# Nanobody recognition of the UPF0235 protein A11Q_525

The target was the UPF0235 protein A11Q_525 from Pseudobdellovibrionaceae.

Target sequence: MKLKVLIQPNAKKSEAIGLHDGAVKIKIKAPPVDGAANEALIAFISKTLSIPKKNVTILHGHTGRNKLLEIDYDANVDDVIRLLCQDR

Starting nanobody, numbered sequentially rather than by an antibody scheme: QVQLQESGGGLVQAGGSLRLSCAASGSIFSRNSMGWYRQAPGKQRELLASINSKGRTTYADSVKDRFTISRDNAKNTVYLQINSLKPEDTAVYYCNSLRILPSGGYLSYWGQGTQVTVSS

Folding the sequences together gives this model.
């Protein structure tokens, strides 16, 4: 499945905070360096959905805040959005 | 384990408002994500709004200025206030509950749906 995200680095905690302009806004506990933020994003999705990191691929936006993800997960995008936005 | 019953649908004129209710049975309503979906004939079911256990809300862009989700944990009830209704809002509206399991999976529970019909 494909998921649009808008990342916000330098957060104290990684968390999805809502849906904005068709993208899930995700605060990321990592500095605003693309490699660190991208790794933290993949780890957050992997942990939240309980799937391997290899199932989470950044298709577009490796260097930007707006990213398109491919997630190998058997659920529709709306369920994934709600799962990401659950408090842990 | 969780049963959901929607109410409050009906026929309404364009520009009108309805308040949909979803009563939940089950012991752990307050820990679940609650959501409202709709399905028009021949279309896929779409998420309109959700509210997590801490009260954080999300909205689809198409409805974010007109629809408001809320929950009352004491009554095990989630609401959808739907304002400024348009004929394209005509659909069956469904309540959904998502519960994350300790094992890392999740359970999804659906209500029976309530019809909303908006006349021009």
């Amino acid at each position: 499945m494909k998921l649009k995200v808008l990342i916000q680095p330098n957060a104290k905690k990684s968390e999805a905070i809502g849906l904005h302009d068709g993208a899930v806004k995700i605060k990321i506990k990592a500095p605003p360096v693309d490699g660190a933020a991208n790794e933290a994003l993949i780890a957050f999705i992997s942990k939240t959905l309980s799937i391997p990191k290899k199932n989470v691929t950044i298709l577009h936006g490796h260097t930007g805040r707006n990213k398109l993800l491919e997630i190998d997960y058997d659920a529709n995008v709306d369920d994934v959005i709600r799962l990401l936005c659950q408090d842990r | 384990q969780v049963q959901l019953q929607e109410s409050g649908g009906g026929l309404v004129q364009a520009g009108g408002s309805l308040r949909l209710s979803c009563a939940a049975s089950g012991s752990i309503f307050s820990r679940n994500s609650m959501g409202w979906y709709r399905q028009a004939p021949g279309k896929q079911r779409e998420l309109l709004a959700s509210i997590n256990s801490k009260g954080r809300t999300t909205y689809a862009d198409s409805v974010k200025d007109r629809f408001t989700i809320s929950r009352d944990n004491a009554k095990n009830t989630v609401y959808l206030q739907i304002n400024s209704l348009k004929p394209e809002d005509t659909a069956v509206y469904y309540c959904n509950s998502l519960r994350i399991l300790p094992s890392g999976g999740y359970l999804s529970y659906w209500g029976q749906g309530t019809q909303v019909t908006v006349s021009s």

All structures and binding effects described here were predicted by computation, not measured.

## S50R

The binder's Ser50, in CDR2, rested against the target's Arg82. Changing it to arginine was predicted to impair binding severely. The mutant had no reliable docked arrangement, probably because a long cation crowded and repelled Arg82.

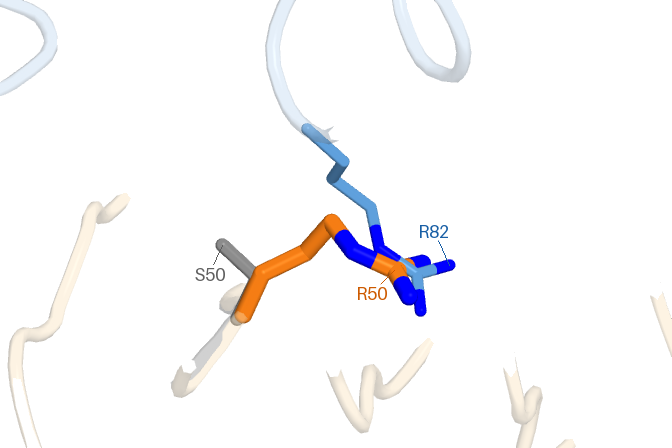
S50R overlaid on the parent's pose by target Arg82, with the old side chain gray, the new one orange and target residues blue. Here and below, any dashes link polar atoms that lie close in one sampled model; the discussion ignores those that don't recur across predictions.

## I100L

In CDR3, Ile100 lay against target Leu83 and Gln86. The change to leucine was predicted to be neutral. Leu100 retained the Leu83 contact, suggesting that either hydrophobic isomer fitted, and the parent sequence stayed unchanged.

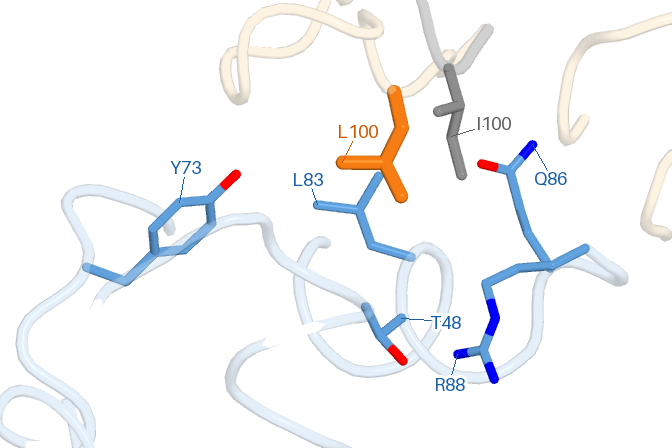
I100L with target Thr48, Leu83 and Gln86.

## Y106Q

Tyr106 of CDR3 also touched target Leu83. With glutamine there, predicted affinity was essentially unchanged. Gln106 hydrogen-bonded to target Tyr73 and the Asp74 backbone, perhaps offsetting the lost packing. The change was not kept.

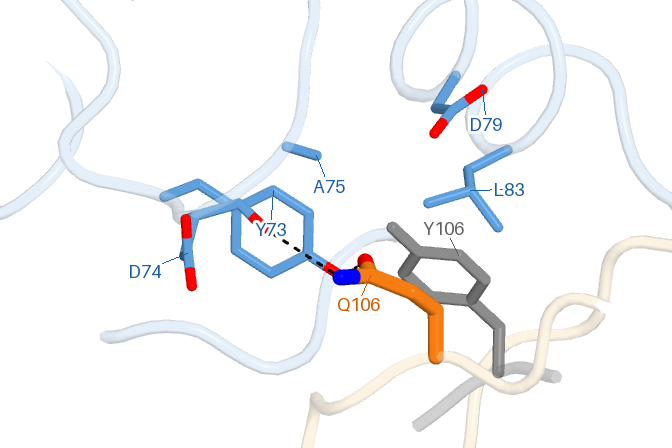
Y106Q with target Tyr73, Asp74 and Leu83.

## T58F

Thr58 in CDR2 only grazed target Gly18, Leu19 and Cys85. Phenylalanine increased predicted affinity greatly, and this mutant became the parent sequence. The ring packed against those residues plus Ile81 and Arg82, while binder Ser50 gained a hydrogen bond to Arg82. Phenylalanine apparently filled a largely nonpolar patch between a strand and a helix that threonine was too small to cover.

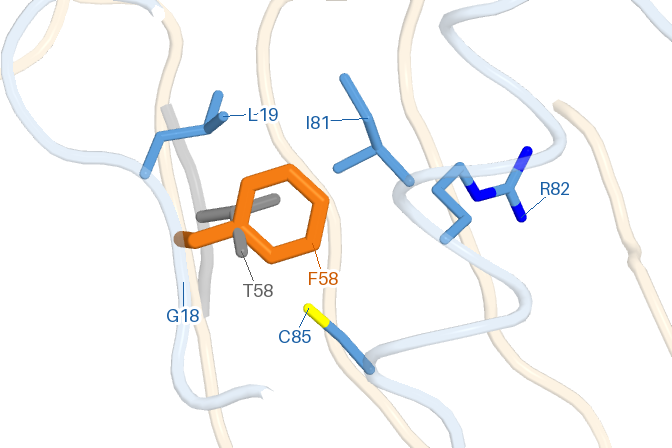
T58F with target Gly18, Leu19, Ile81, Arg82 and Cys85.

## N52L

The CDR2 residue Asn52 hydrogen-bonded to target Asp87 and the Cys85 backbone. The leucine mutant scored below the parent sequence. Leu52 packed along target residues 85 to 87, but its side chain could not form hydrogen bonds, which this polar helix end seemed to favor.

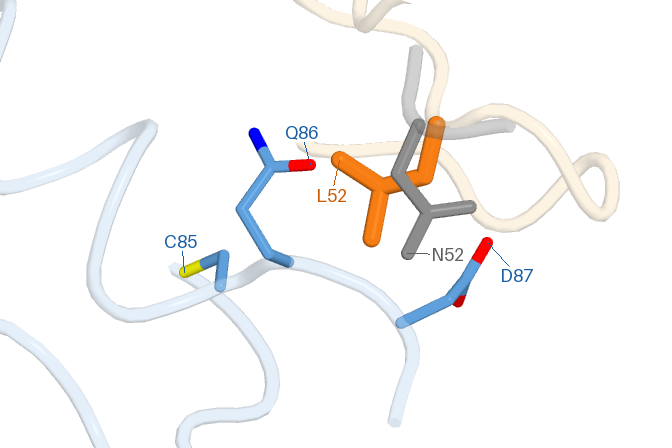
N52L with target Cys85, Gln86 and Asp87.

## R31Q

Arg31 in CDR1 reached target Gln86 through a backbone hydrogen bond. Glutamine here was predicted to be strongly deleterious. That bond survived, and although binder Asp61 lost one to the target's Gly22 backbone, the contacts did not explain so large an effect.

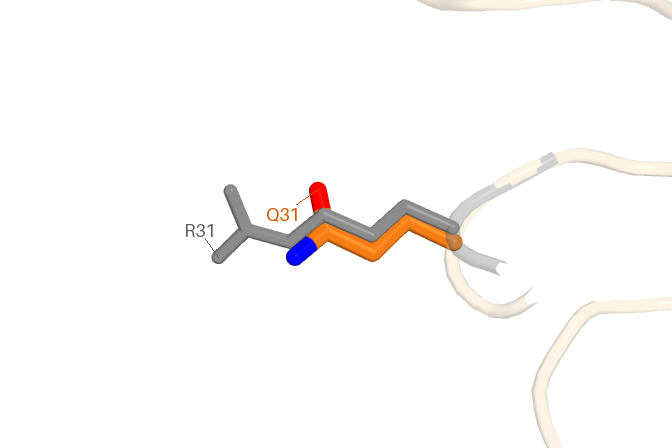
R31Q, with no target residue near enough to draw.

## R31L

Arg31, with its backbone bond to target Gln86, was next changed to leucine. Predicted affinity decreased sharply, and no dependable complex emerged. Arginine may have contributed through loop shape or overall charge.

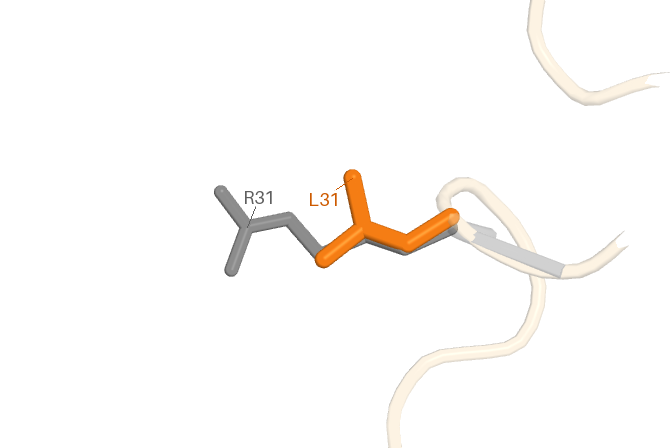
R31L overlaid on the parent's pose, with no target residue near enough to draw.

## G104L

Gly104 in CDR3 brushed the target's Ser50. The leucine mutant underperformed in silico. Leu104 found no lasting target contact, so it may have restricted the loop while adding nothing to the interface.

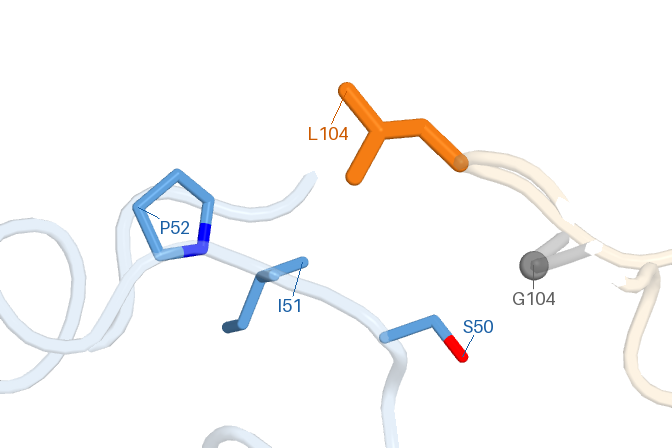
G104L with target Ser50, Ile51 and Pro52.

## R31G/I100L

This mutant changed Arg31, backbone-bonded to target Gln86, and Ile100, which touched target Leu83. The pair was predicted to impair binding. Gly31 scarcely reached Gln86, whereas Leu100 stayed on Leu83. Earlier single changes made position 31 the likelier cause, though R31G was not tested alone.

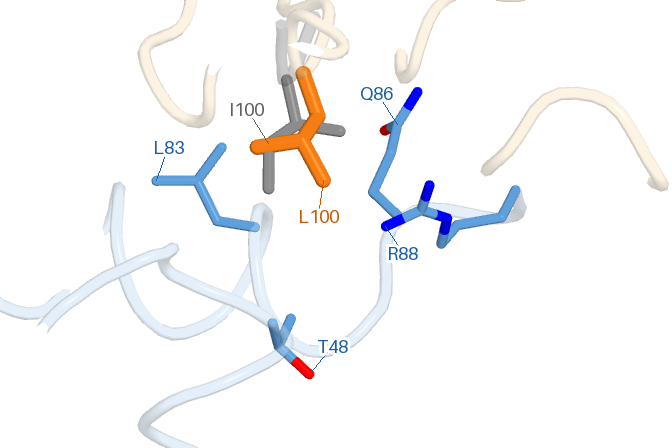
The I100L change of R31G/I100L, with target Leu83 and Gln86.

## Y106R

In the current parent sequence, Tyr106 lay across target Tyr73, Ala75, Asp79 and Leu83. Arginine lowered predicted affinity. Arg106 hydrogen-bonded to Tyr73 and the Asp74 backbone and touched Ala75, but left Asp79 and Leu83. Glutamine had been tolerated in the earlier parent, so the cost may have come from arginine's length or charge, or from the accompanying loss of binder Ser50's bond to target Arg82.

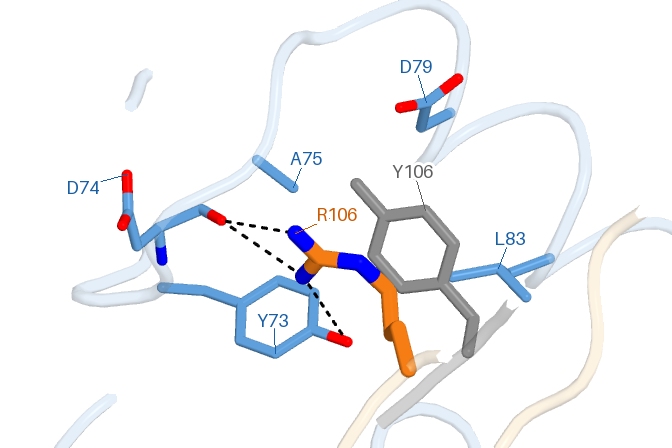
Y106R with target Tyr73, Asp74, Ala75 and Leu83.

## F58D

Phe58 covered the target patch around Leu19, Ile81 and Cys85. The aspartate mutant scored far below the parent sequence. Asp58 formed a salt bridge with target Arg88 instead, apparently a poor exchange for burying nonpolar surface.

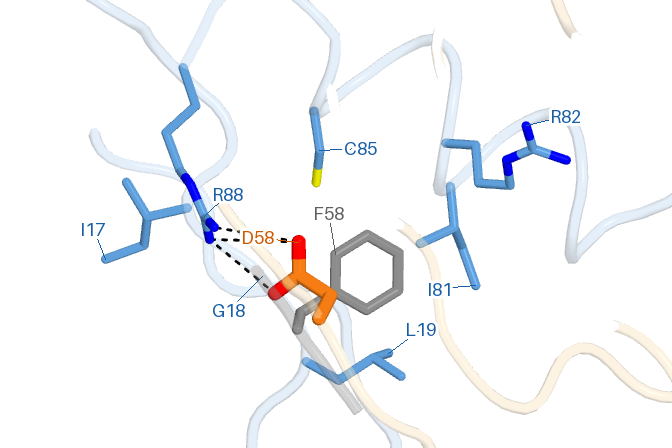
F58D with target Leu19, Ile81, Cys85 and Arg88.

## K54Y/N96W

Lys54 in CDR2 touched target Asp87, and Asn96 in CDR3 hydrogen-bonded to target Arg82 through both side chain and backbone. Introducing tyrosine and tryptophan, respectively, was predicted to be highly deleterious. The mutant could not be docked with confidence. Crowding of Arg82 by tryptophan was plausible, but neither change was isolated.

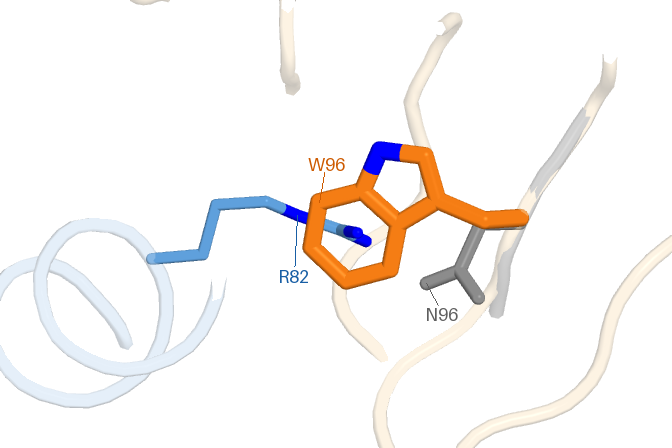
The N96W change of K54Y/N96W, overlaid on the parent's pose by target Arg82.

## G35W

Gly35 in CDR1 made only glancing contact with target Arg82. With tryptophan, predicted affinity fell steeply and the binding geometry became uncertain. Glycine's lack of a side chain probably left room that Arg82 needed.

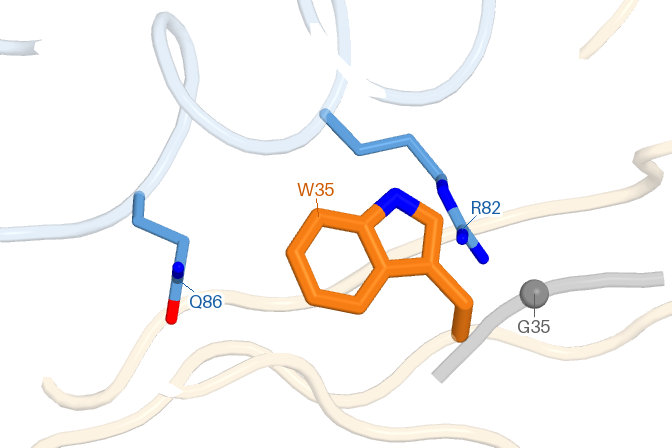
G35W with target Arg82 and Gln86.

## R56Y/I100L

Arg56 in CDR2 formed a salt bridge with target Glu15, while Ile100 touched target Leu83. The double mutant outperformed the parent sequence in silico and replaced it. Tyr56 packed against target Ile17 and Arg88, hydrogen-bonding to Arg88 and the Ile17 backbone. Leu100 touched target Thr48, Leu49 and Leu83 and made a backbone hydrogen bond to Gln86. I100L had been neutral in the starting sequence, which hinted at a role for tyrosine, but the gain could be assigned only to the pair.

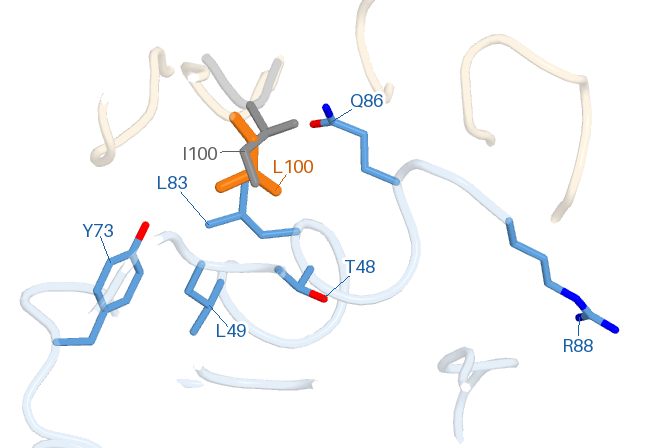
The I100L change of R56Y/I100L, with target Thr48, Leu49, Leu83 and Gln86.

## F58T/L100I

These changes restored the starting residues at Phe58, on the target's Leu19 patch, and Leu100, against target Thr48, Leu49 and Leu83. Predicted affinity decreased greatly. Thr58 merely skimmed target Gly18 and Cys85, and Ile100 kept only Leu83. Given the large effect of T58F alone, losing the ring was probably the main cost.

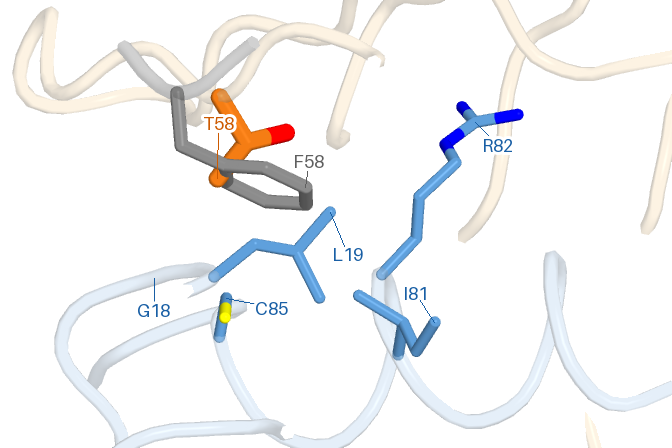
The F58T change of F58T/L100I, with target Gly18, Leu19, Ile81 and Cys85.

## S50D

Binder Ser50 both packed against and hydrogen-bonded to target Arg82. Aspartate was predicted to be beneficial, and the mutant became the parent sequence. Asp50 kept the packing and formed a salt bridge with Arg82, while binder Ser33 and Leu98 gained hydrogen bonds to target Gln86. Together with S50R, this suggested a preference for a short, negatively charged side chain.

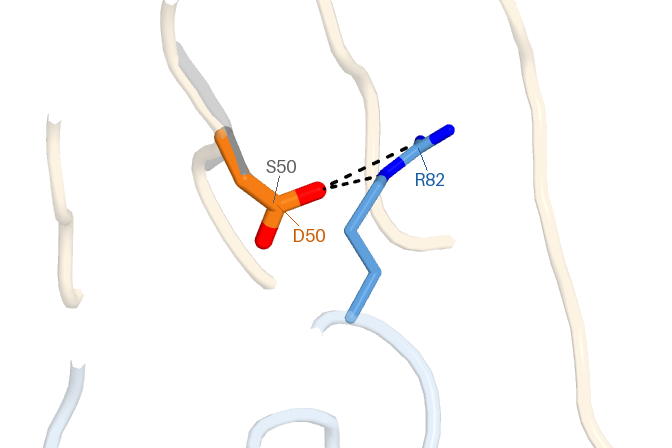
S50D with target Arg82.

## G35R

Gly35, at the fringe of target Arg82, was changed to arginine. The mutant scored far below the parent sequence and had no trustworthy bound structure. As with tryptophan, bulk was the likely problem, perhaps compounded here by charge repulsion.

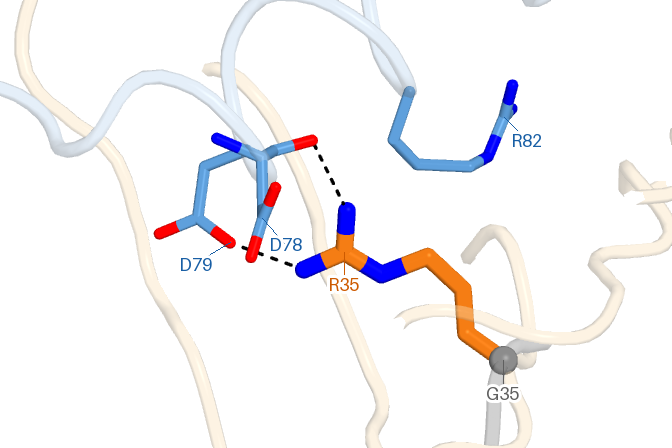
G35R with target Asp78, Asp79 and Arg82.

## I28S/Y56K

Ile28 in CDR1 had no persistent target contact, and Tyr56 lay against target Arg88. Changing them to serine and lysine was predicted to impair binding. Ser28 remained unengaged, while Lys56 left Arg88 for a salt bridge with target Glu15, as Arg56 had once formed. Aromatic packing may have been worth more than that ion pair, although an indirect effect of I28S could not be excluded.

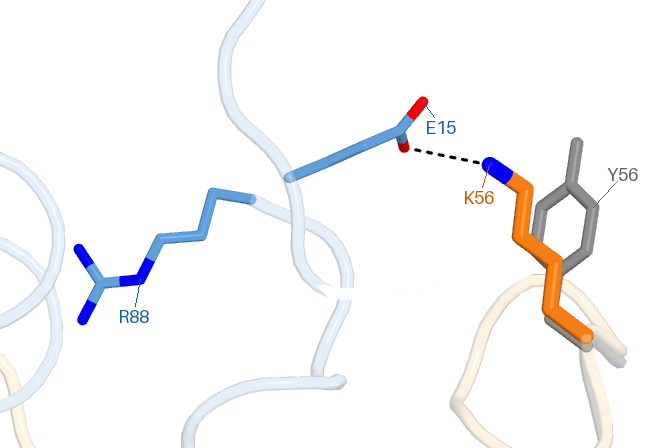
The Y56K change of I28S/Y56K, with target Glu15 and Arg88.

## F58G/P102M

Phe58 filled the target's Leu19 patch, and Pro102 in CDR3 lightly touched the target's Ser50. The glycine and methionine mutant underperformed by a wide margin in silico. Gly58 had no stable contact, Met102 gained none, and binder Asp50 lost its salt bridge to target Arg82. The result fitted the other mutants that lost Phe58, though the two changes were not separated.

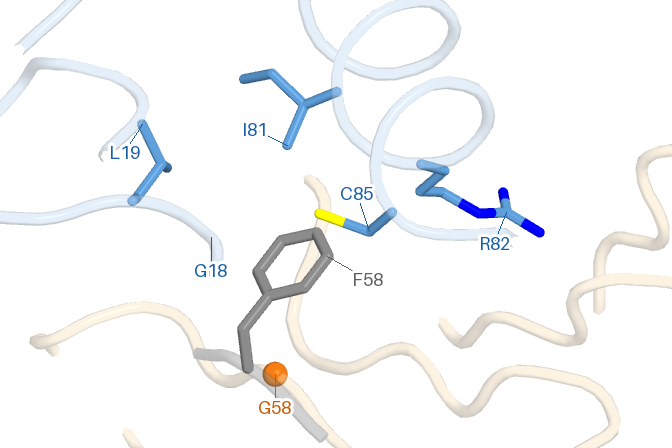
The F58G change of F58G/P102M, with target Leu19, Ile81, Arg82 and Cys85.

## The resulting design

The best design carried S50D/R56Y/T58F/I100L. It scored far above the starting nanobody, and its interface was predicted with confidence.

Final sequence: QVQLQESGGGLVQAGGSLRLSCAASGSIFSRNSMGWYRQAPGKQRELLADINSKGYTFYADSVKDRFTISRDNAKNTVYLQINSLKPEDTAVYYCNSLRLLPSGGYLSYWGQGTQVTVSS

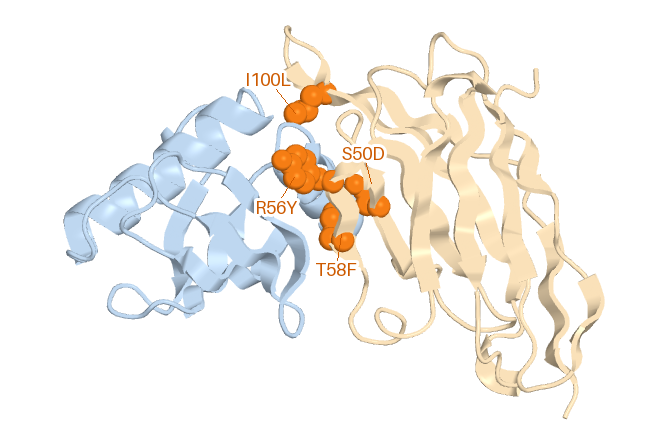
The final complex, with the target pale blue, the binder pale orange and the changed side chains as orange spheres.

## What this target wanted from a binder

The predictions favored a binder organized around target Arg82. Binder Asp50 supplied the countercharge, while Ser33, Tyr37 and Asn96 provided hydrogen bonds and Leu47 and Leu98 provided packing. Beside this network, the largest predicted gain came from phenylalanine at binder position 58, covering target Gly18, Leu19, Ile81 and Cys85.

At the edges, the models preferred a hydrogen-bonding asparagine at binder position 52 and, less certainly, tyrosine at 56 against target Arg88. Either leucine or isoleucine at 100 could cover target Leu83, and position 106 tolerated glutamine as well as tyrosine in the starting sequence.

The predictions argued most strongly against bulky or cationic side chains at binder positions 35 and 50, small or acidic ones at 58, and replacement of Arg31, whose role remained unexplained. Leucine at 52 or 104 and arginine at 106 carried smaller penalties.